User: The target is an HTH araC/xylS-type domain-containing protein from Pseudomonas syringae group genomosp. 3.

Target sequence: MTRDGYRDKGIVRAIEWLKLHYDEPLHVAQLAQLSGMASSTLHHNFRKLTGTSPVQYQKSLRLQAARSLMLTERVDVNTAALRVGYESVAQFGREYARRFGAPPSRDIRYARETGGRRD

Starting nanobody, numbered sequentially along the chain: EVQLVESGGGLVQPGGSLRLSCAASDYTFSLPIMGWYRQAPGKGREFVAAIRSNGIAIYADSVKGRFTISRDNSKNTVYLQMNSLRAEDTAVYYCAAIRVDSPTWSYWGQGTQVTVSS

Predicted starting complex, target first:
């Protein structure tokens, strides 16, 4: 499974940056510069390596982190949304529900109830 | 140790405005998120607004369009401009902040009273 080491290193750098900075606004041009690529080349290679776009990858990181904050740290929905970089609680709620199948409050309640039933 | 000191509360008529300020005593700390909660008599503490150091802000639905949160990073100070005040905005307003290593609210002010009465 040998890939172009130049391309893979650039995309790995982009992924690492996203994991550390997912809560910041994503500027694709800055991410492309970090990767050593033009923006169109970044989108192409990022999708080849990860199966998704940088924007969607960031969204996934944000939503997963917000869920963890609410479950483990008992952070309220508004604070979780802001903590992971959303500018709108309404948008956060819609994207969260699309990703996890229920609005934040309902998902967290269900996760706590089902997490206890088999333990 | 960071202490949050609120100011700017008071008595105001409906439709009026107030500007709250909250200054952090130890400005050598990075405070990535600062915000405001409020608590009316006999009710729980309610989220009002919060702002990141980069200026991204979130508001409770009940205050959108009337309140504006802002901050001065050089002073670790957060502001809440409250316009078109209503009786239901009457509460003790608490400043809060998240420290760089914390997943949640690390510091709380003592609160400042806002009273909206005709």
């Amino acid at each position: 499974m040998t890939r172009d080491g130049y391309r893979d290193k650039g995309i790995v750098r982009a992924i690492e940056w996203l994991k550390l900075h997912y809560d910041e606004p994503l500027h694709v041009a800055q991410l492309a510069q970090l990767s050593g690529m033009a923006s169109s080349t970044l989108h192409h290679n990022f999708r080849k390596l990860t199966g998704t776009s940088p924007v969607q990858y960031q969204k996934s990181l944000r939503l997963q982190a917000a869920r963890s904050l609410m479950l483990t740290e008992r952070v309220d929905v508004n604070t979780a949304a802001l903590r992971v970089g959303y500018e709108s609680v309404a948008q956060f709620g819609r994207e969260y529900a699309r990703r996890f199948g229920a609005p934040p409050s309902r998902d967290i309640r269900y996760a706590r109830e089902t997490g206890g039933r088999r333990d | 140790e960071v202490q949050l000191v609120e100011s700017g509360g008071g008595l105001v008529q409906p439709g009026g405005s107030l500007r709250l300020s909250c200054a952090a005593s130890d400005y050598t700390f990075s405070l990535p998120i600062m915000g405001w909660y409020r608590q009316a008599p006999g009710k729980g503490r309610e989220f009002v607004a919060a702002i990141r150091s980069n200026g991204i802000a979130i508001y409770a639905d009940s205050v959108k369009g009337r309140f504006t949160i802002s901050r001065d990073n050089s002073k670790n100070t957060v502001y809440l401009q409250m316009n078109s005040l209503r009786a239901e905005d009457t509460a003790v307003y608490y400043c809060a902040a998240i420290r760089v290593d914390s997943p949640t609210w690390s510091y709380w002010g003592q609160g400042t009273q806002v009273t909206v009465s005709s």

All structures and binding outcomes here come from computational prediction rather than experiment.

What happens in the first trial, which pairs I33E in CDR1 with I98Y in CDR3?

Expert: The pair brings a large predicted loss against the starting design, our baseline. The binder's Ile33 rests against the target's Leu82 and Arg83, while Ile98 only grazes Thr79 and Arg83. With both replaced, no reliable binding arrangement emerges. A charge beside greasy Leu82 could be costly, as could a bulky ring at 98, but their effects can't be separated.

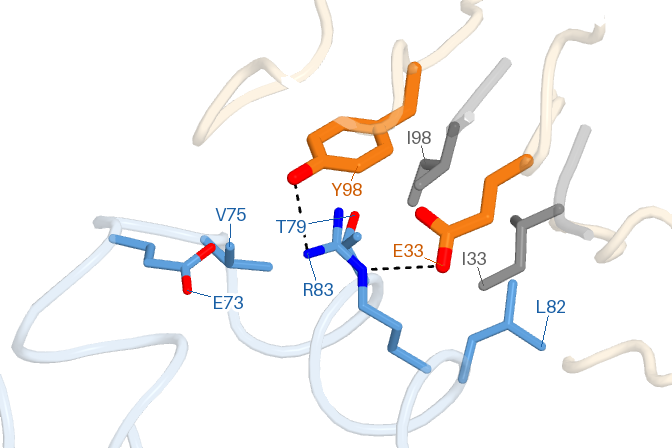
I33E and I98Y near target Thr79, Leu82 and Arg83, with old side chains gray, new ones orange and target residues blue. Here and below, any dashes link polar atoms that lie close in one sampled model; only those that persist from model to model count as bonds in the text.

User: What about S102N, in CDR3?

Expert: It is disfavored by the calculation. The binder's Ser102 hydrogen-bonds through its backbone to the target's Arg83, whereas asparagine hardly reaches that residue. Since the bond belongs to the backbone, the larger side chain may act by shifting the loop.

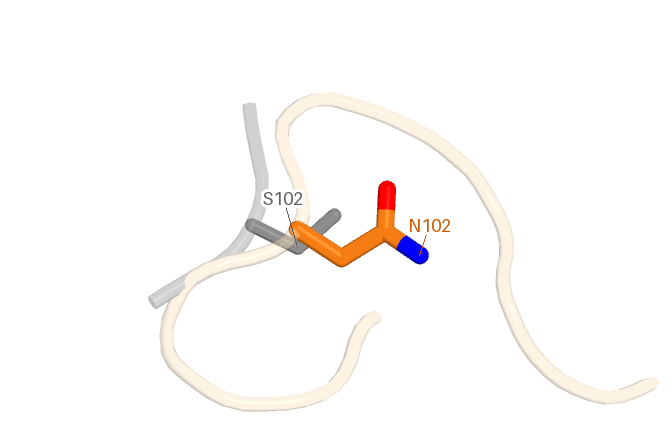
S102N, with no target residue close enough to be drawn.

User: And R52S, in CDR2?

Expert: The predicted loss is large. The binder's Arg52 forms a salt bridge with the target's Asp23, hydrogen-bonds to the backbone of Leu82 and Arg83, and lies against Asp23 and Leu82. Serine has neither the reach nor the charge for this, and the complex is no longer modelled with confidence.

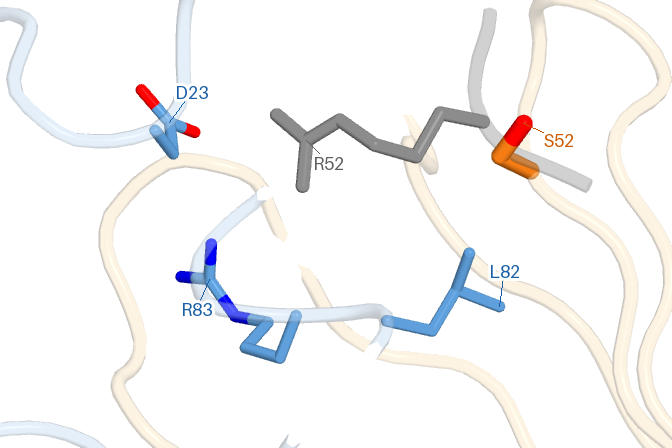
R52S beside target Asp23, Leu82 and Arg83.

User: How does P103T fare in CDR3?

Expert: It comes out as a predicted loss. The binder's Pro103 sits against the target's Glu73. Threonine keeps that contact and adds hydrogen bonds to Glu73 and, through its backbone, Arg83, while Arg52 gains one to Asp23's backbone. However, the binder's Tyr37 loses its hydrogen bond to the target's Thr79, and Trp105 stops packing there. The new bonds apparently don't repay the looser hold on Thr79.

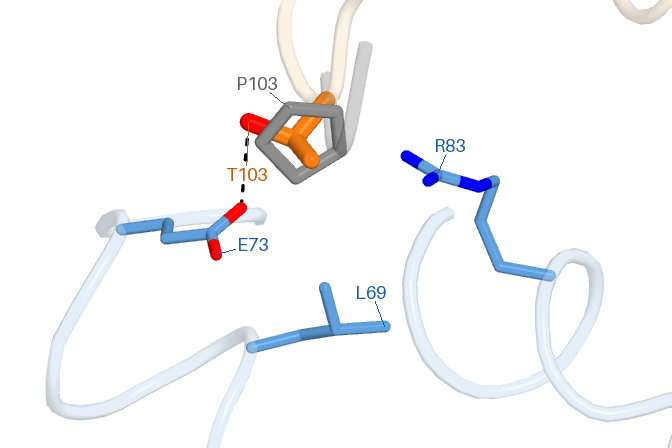
P103T with target Leu69, Glu73 and Arg83.

User: What does R52H do?

Expert: The calculation strongly disfavors it. Histidine is shorter than arginine and mostly neutral, so it probably cannot span the target's Asp23 and the backbone of Leu82 and Arg83. No dependable pose is found.

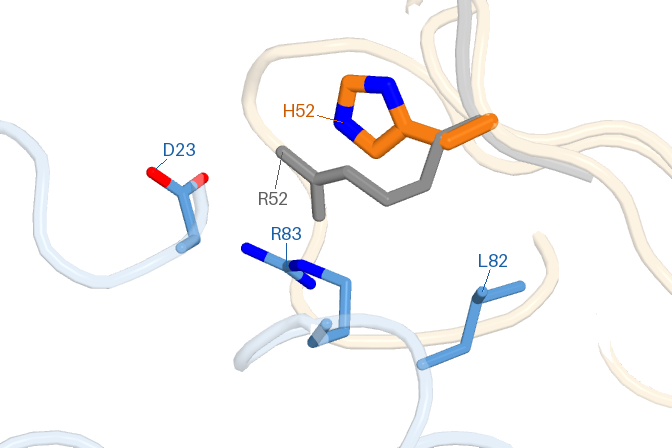
R52H beside target Asp23, Leu82 and Arg83.

User: What about T104N, in CDR3?

Expert: This swap is a predicted gain and joins the baseline. The binder's Thr104 only brushes the target's Val75. Asparagine settles against Val75 and hydrogen-bonds to Glu73's backbone, suggesting that its amide reaches a partner that threonine's hydroxyl misses.

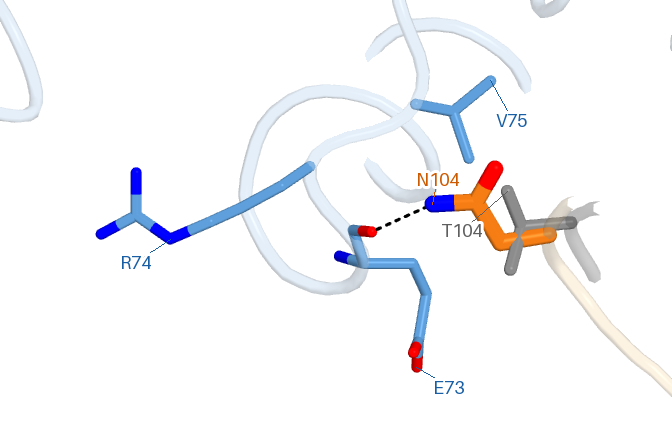
T104N with target Glu73, Arg74 and Val75.

User: With Asn104 in place, how does R52S fare?

Expert: Again there is a large predicted loss. Arg52 still ties the binder to the target's Asp23, Leu82 and Arg83 in this baseline, and serine leaves the docking uncertain. The added CDR3 contacts evidently can't compensate.

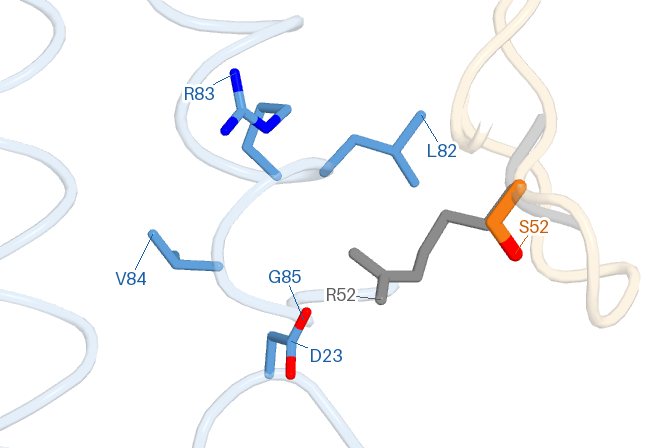
R52S laid onto the baseline's pose, near target Asp23, Leu82 and Arg83.

User: And R52Y?

Expert: It too is heavily disfavored by the calculation, with no trustworthy pose. Tyrosine is large and can donate a hydrogen bond, but it cannot replace arginine's salt bridge to the target's Asp23. Bulk alone seems insufficient.

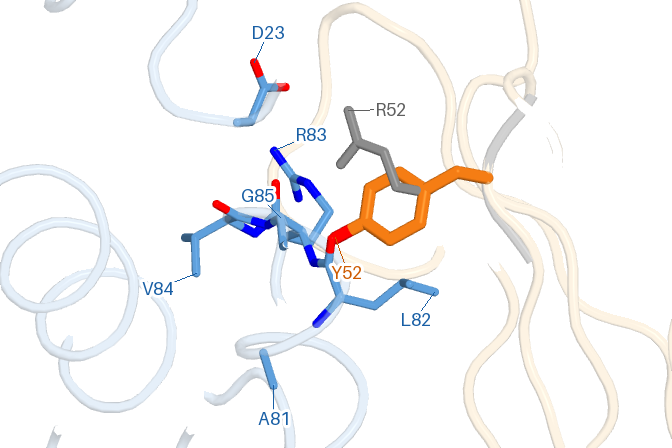
R52Y laid onto the baseline's pose, near target Asp23, Leu82 and Arg83.

User: What happens with P103N?

Expert: The prediction is essentially unchanged, so proline stays. In this baseline, the binder's Pro103 touches the target's Glu73 and hydrogen-bonds through its backbone to Arg83. Asparagine also engages both and adds contact with Leu69. That extra contact may be offset by losing proline's rigidity.

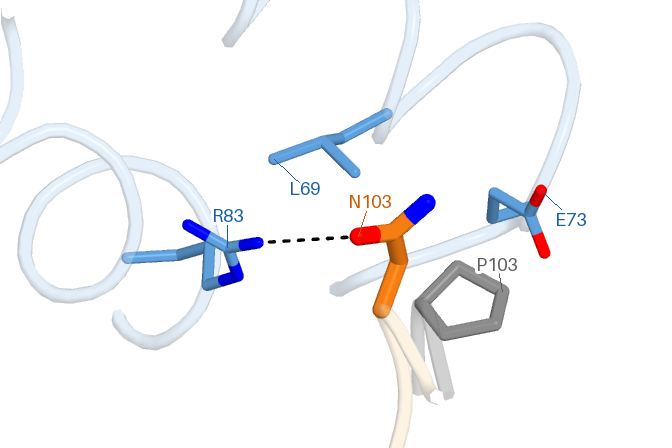
P103N with target Leu69, Glu73 and Arg83.

User: How about W105T, in CDR3?

Expert: A large predicted loss follows. The binder's Trp105 both leans on the target's Thr79 and hydrogen-bonds to it, and with threonine the nanobody finds no convincing placement. Threonine can hydrogen-bond too, but probably lacks the ring's reach and broad surface.

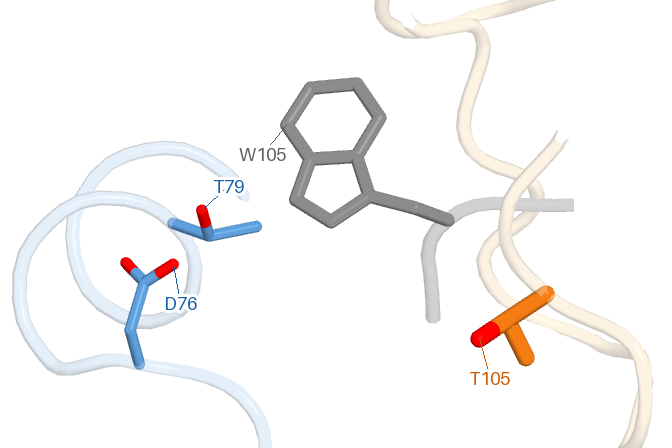
W105T laid onto the baseline's pose, near target Asp76 and Thr79.

User: What do R99G and W105Y do together in CDR3?

Expert: The pair is favored by the calculation and enters the baseline. Tyrosine preserves tryptophan's packing and hydrogen bond with the target's Thr79, and the binder's Asn104 gains a hydrogen bond to Arg74's backbone. Neither arginine nor glycine at 99 makes lasting contact with the target. The loop may settle differently, but this trial can't assign credit to either swap.

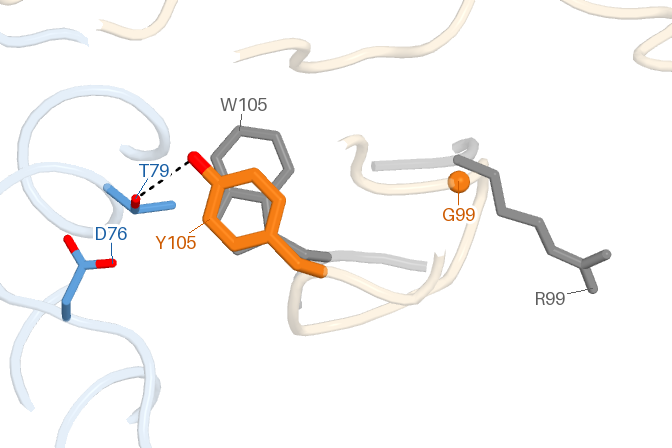
W105Y and R99G, with target Asp76 and Thr79.

User: And I56M, in CDR2?

Expert: That gives a predicted gain, and Met56 is carried forward. The binder's Ile56 touches only the target's Glu87, while methionine also reaches Leu82 and Gly85. Its longer, flexible chain likely lies along this surface better than branched isoleucine can.

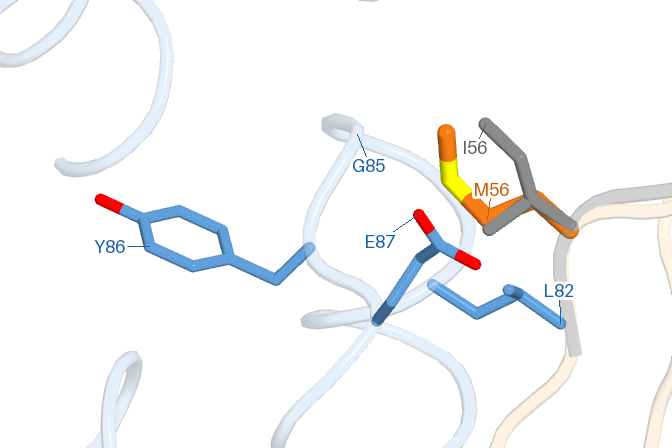
I56M with target Leu82, Gly85, Tyr86 and Glu87.

User: What comes of R52N?

Expert: It is sharply disfavored by the calculation. Here the binder's Arg52 makes its salt bridge and hydrogen-bonds to the backbone of the target's Asp23, Leu82 and Arg83. Asparagine retains only a faint touch on Leu82. Like the other replacements tried, it lacks arginine's combination of length and positive charge.

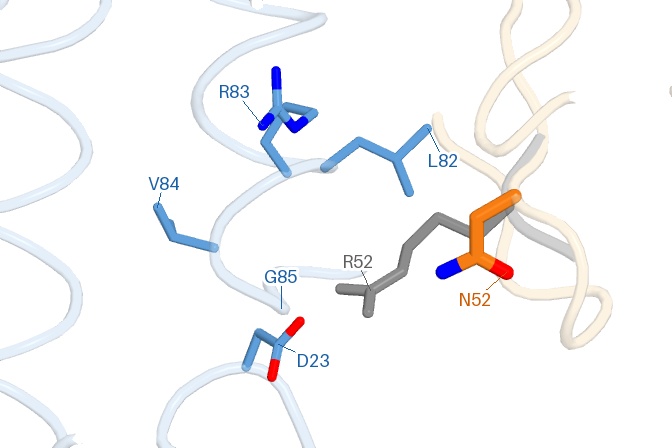
R52N near target Asp23, Leu82 and Arg83.

User: What about I33Y?

Expert: The result is a predicted loss. The binder's Ile33 contacts the target's Leu82 and Arg83, but tyrosine keeps only Arg83. The binder's Arg52 also loses its hydrogen bond to Arg83's backbone, so the ring may be crowding that neighbor.

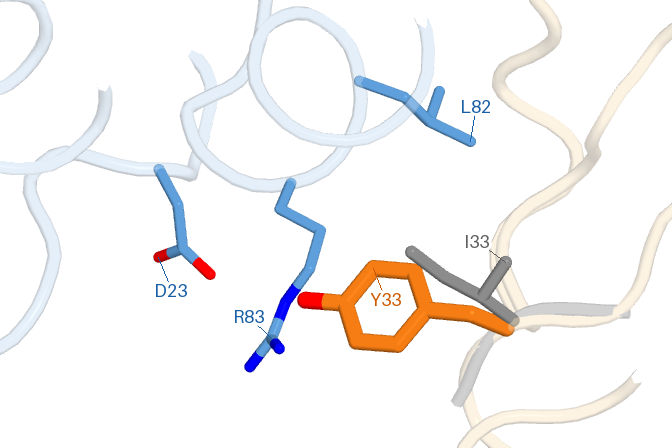
I33Y with target Asp23, Leu82 and Arg83.

User: What if Y105W restores the tryptophan?

Expert: The calculation disfavors it. Both rings pack against the target's Thr79 and hydrogen-bond to it, so the local contacts don't explain the difference. Elsewhere, the binder's Ile33 loses touch with the target's Leu82, perhaps because the larger ring shifts the fit. With Gly99 present, tyrosine is preferred, though glycine's own contribution remains unknown.

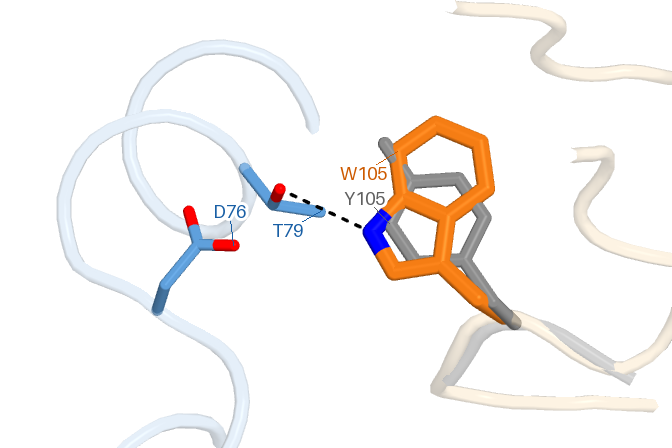
Y105W with target Asp76 and Thr79.

User: And I58K, in CDR2?

Expert: The predicted loss is large. The binder's Ile58 nestles among the target's Asn78, Ala81, Leu82, Glu87 and Ser88, and lysine yields no credible pose. Although Glu87 offers an opposite charge, burying lysine beside Ala81 and Leu82 probably costs too much.

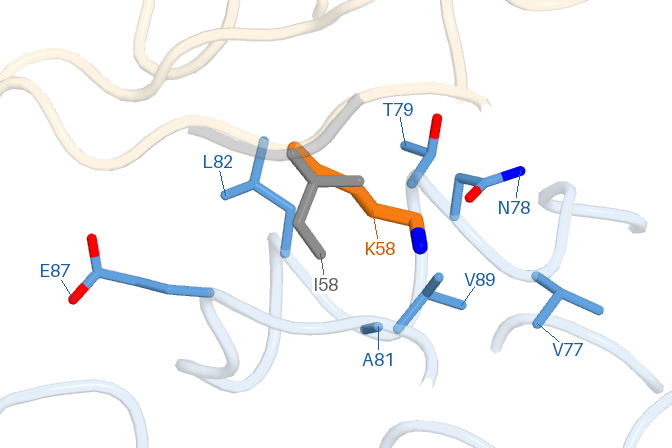
I58K laid onto the baseline's pose, near target Asn78, Ala81, Leu82 and Glu87.

User: Which design is best overall?

Expert: The one carrying I56M, R99G, T104N and W105Y. It shows a large predicted gain over the start, and its interface is modelled with confidence.

Final sequence: EVQLVESGGGLVQPGGSLRLSCAASDYTFSLPIMGWYRQAPGKGREFVAAIRSNGMAIYADSVKGRFTISRDNSKNTVYLQMNSLRAEDTAVYYCAAIGVDSPNYSYWGQGTQVTVSS

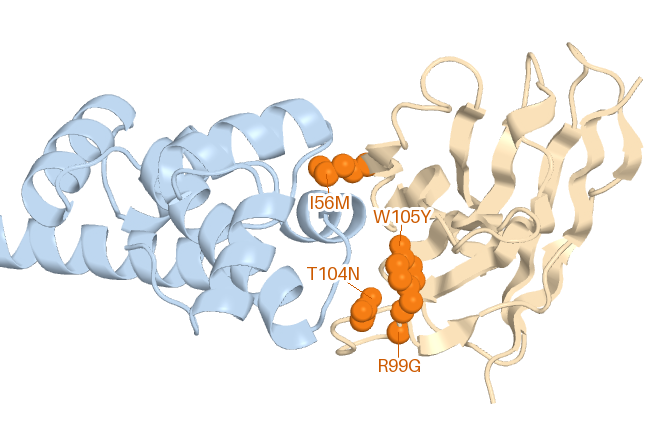
The final complex, with the target pale blue, the binder pale orange and side chains that differ from the start as orange spheres.

User: What does this target want from a binder?

Expert: The predictions favor a long, positively charged arginine at binder position 52, joining the target's Asp23 to the backbone of Leu82 and Arg83. Around the target's Leu82, they favor nonpolar side chains: compact isoleucines at 33 and 58, and a flexible methionine at 56.

The target's Thr79 is best met by a hydrogen-bonding ring at binder position 105, preferably tyrosine alongside Gly99. The framework's Tyr37 bonds to the target's Asp76 and Thr79, and Phe47 rests on Asn78, though neither binder position is varied. In CDR3, the predictions favor small Ser102, proline or asparagine at 103, and Asn104 reaching the target's Glu73 backbone.

They argue against replacing Arg52, putting lysine at 58, a bulky ring at 33 or a small residue at 105, and adding hydrogen bonds at the expense of the hold on Thr79.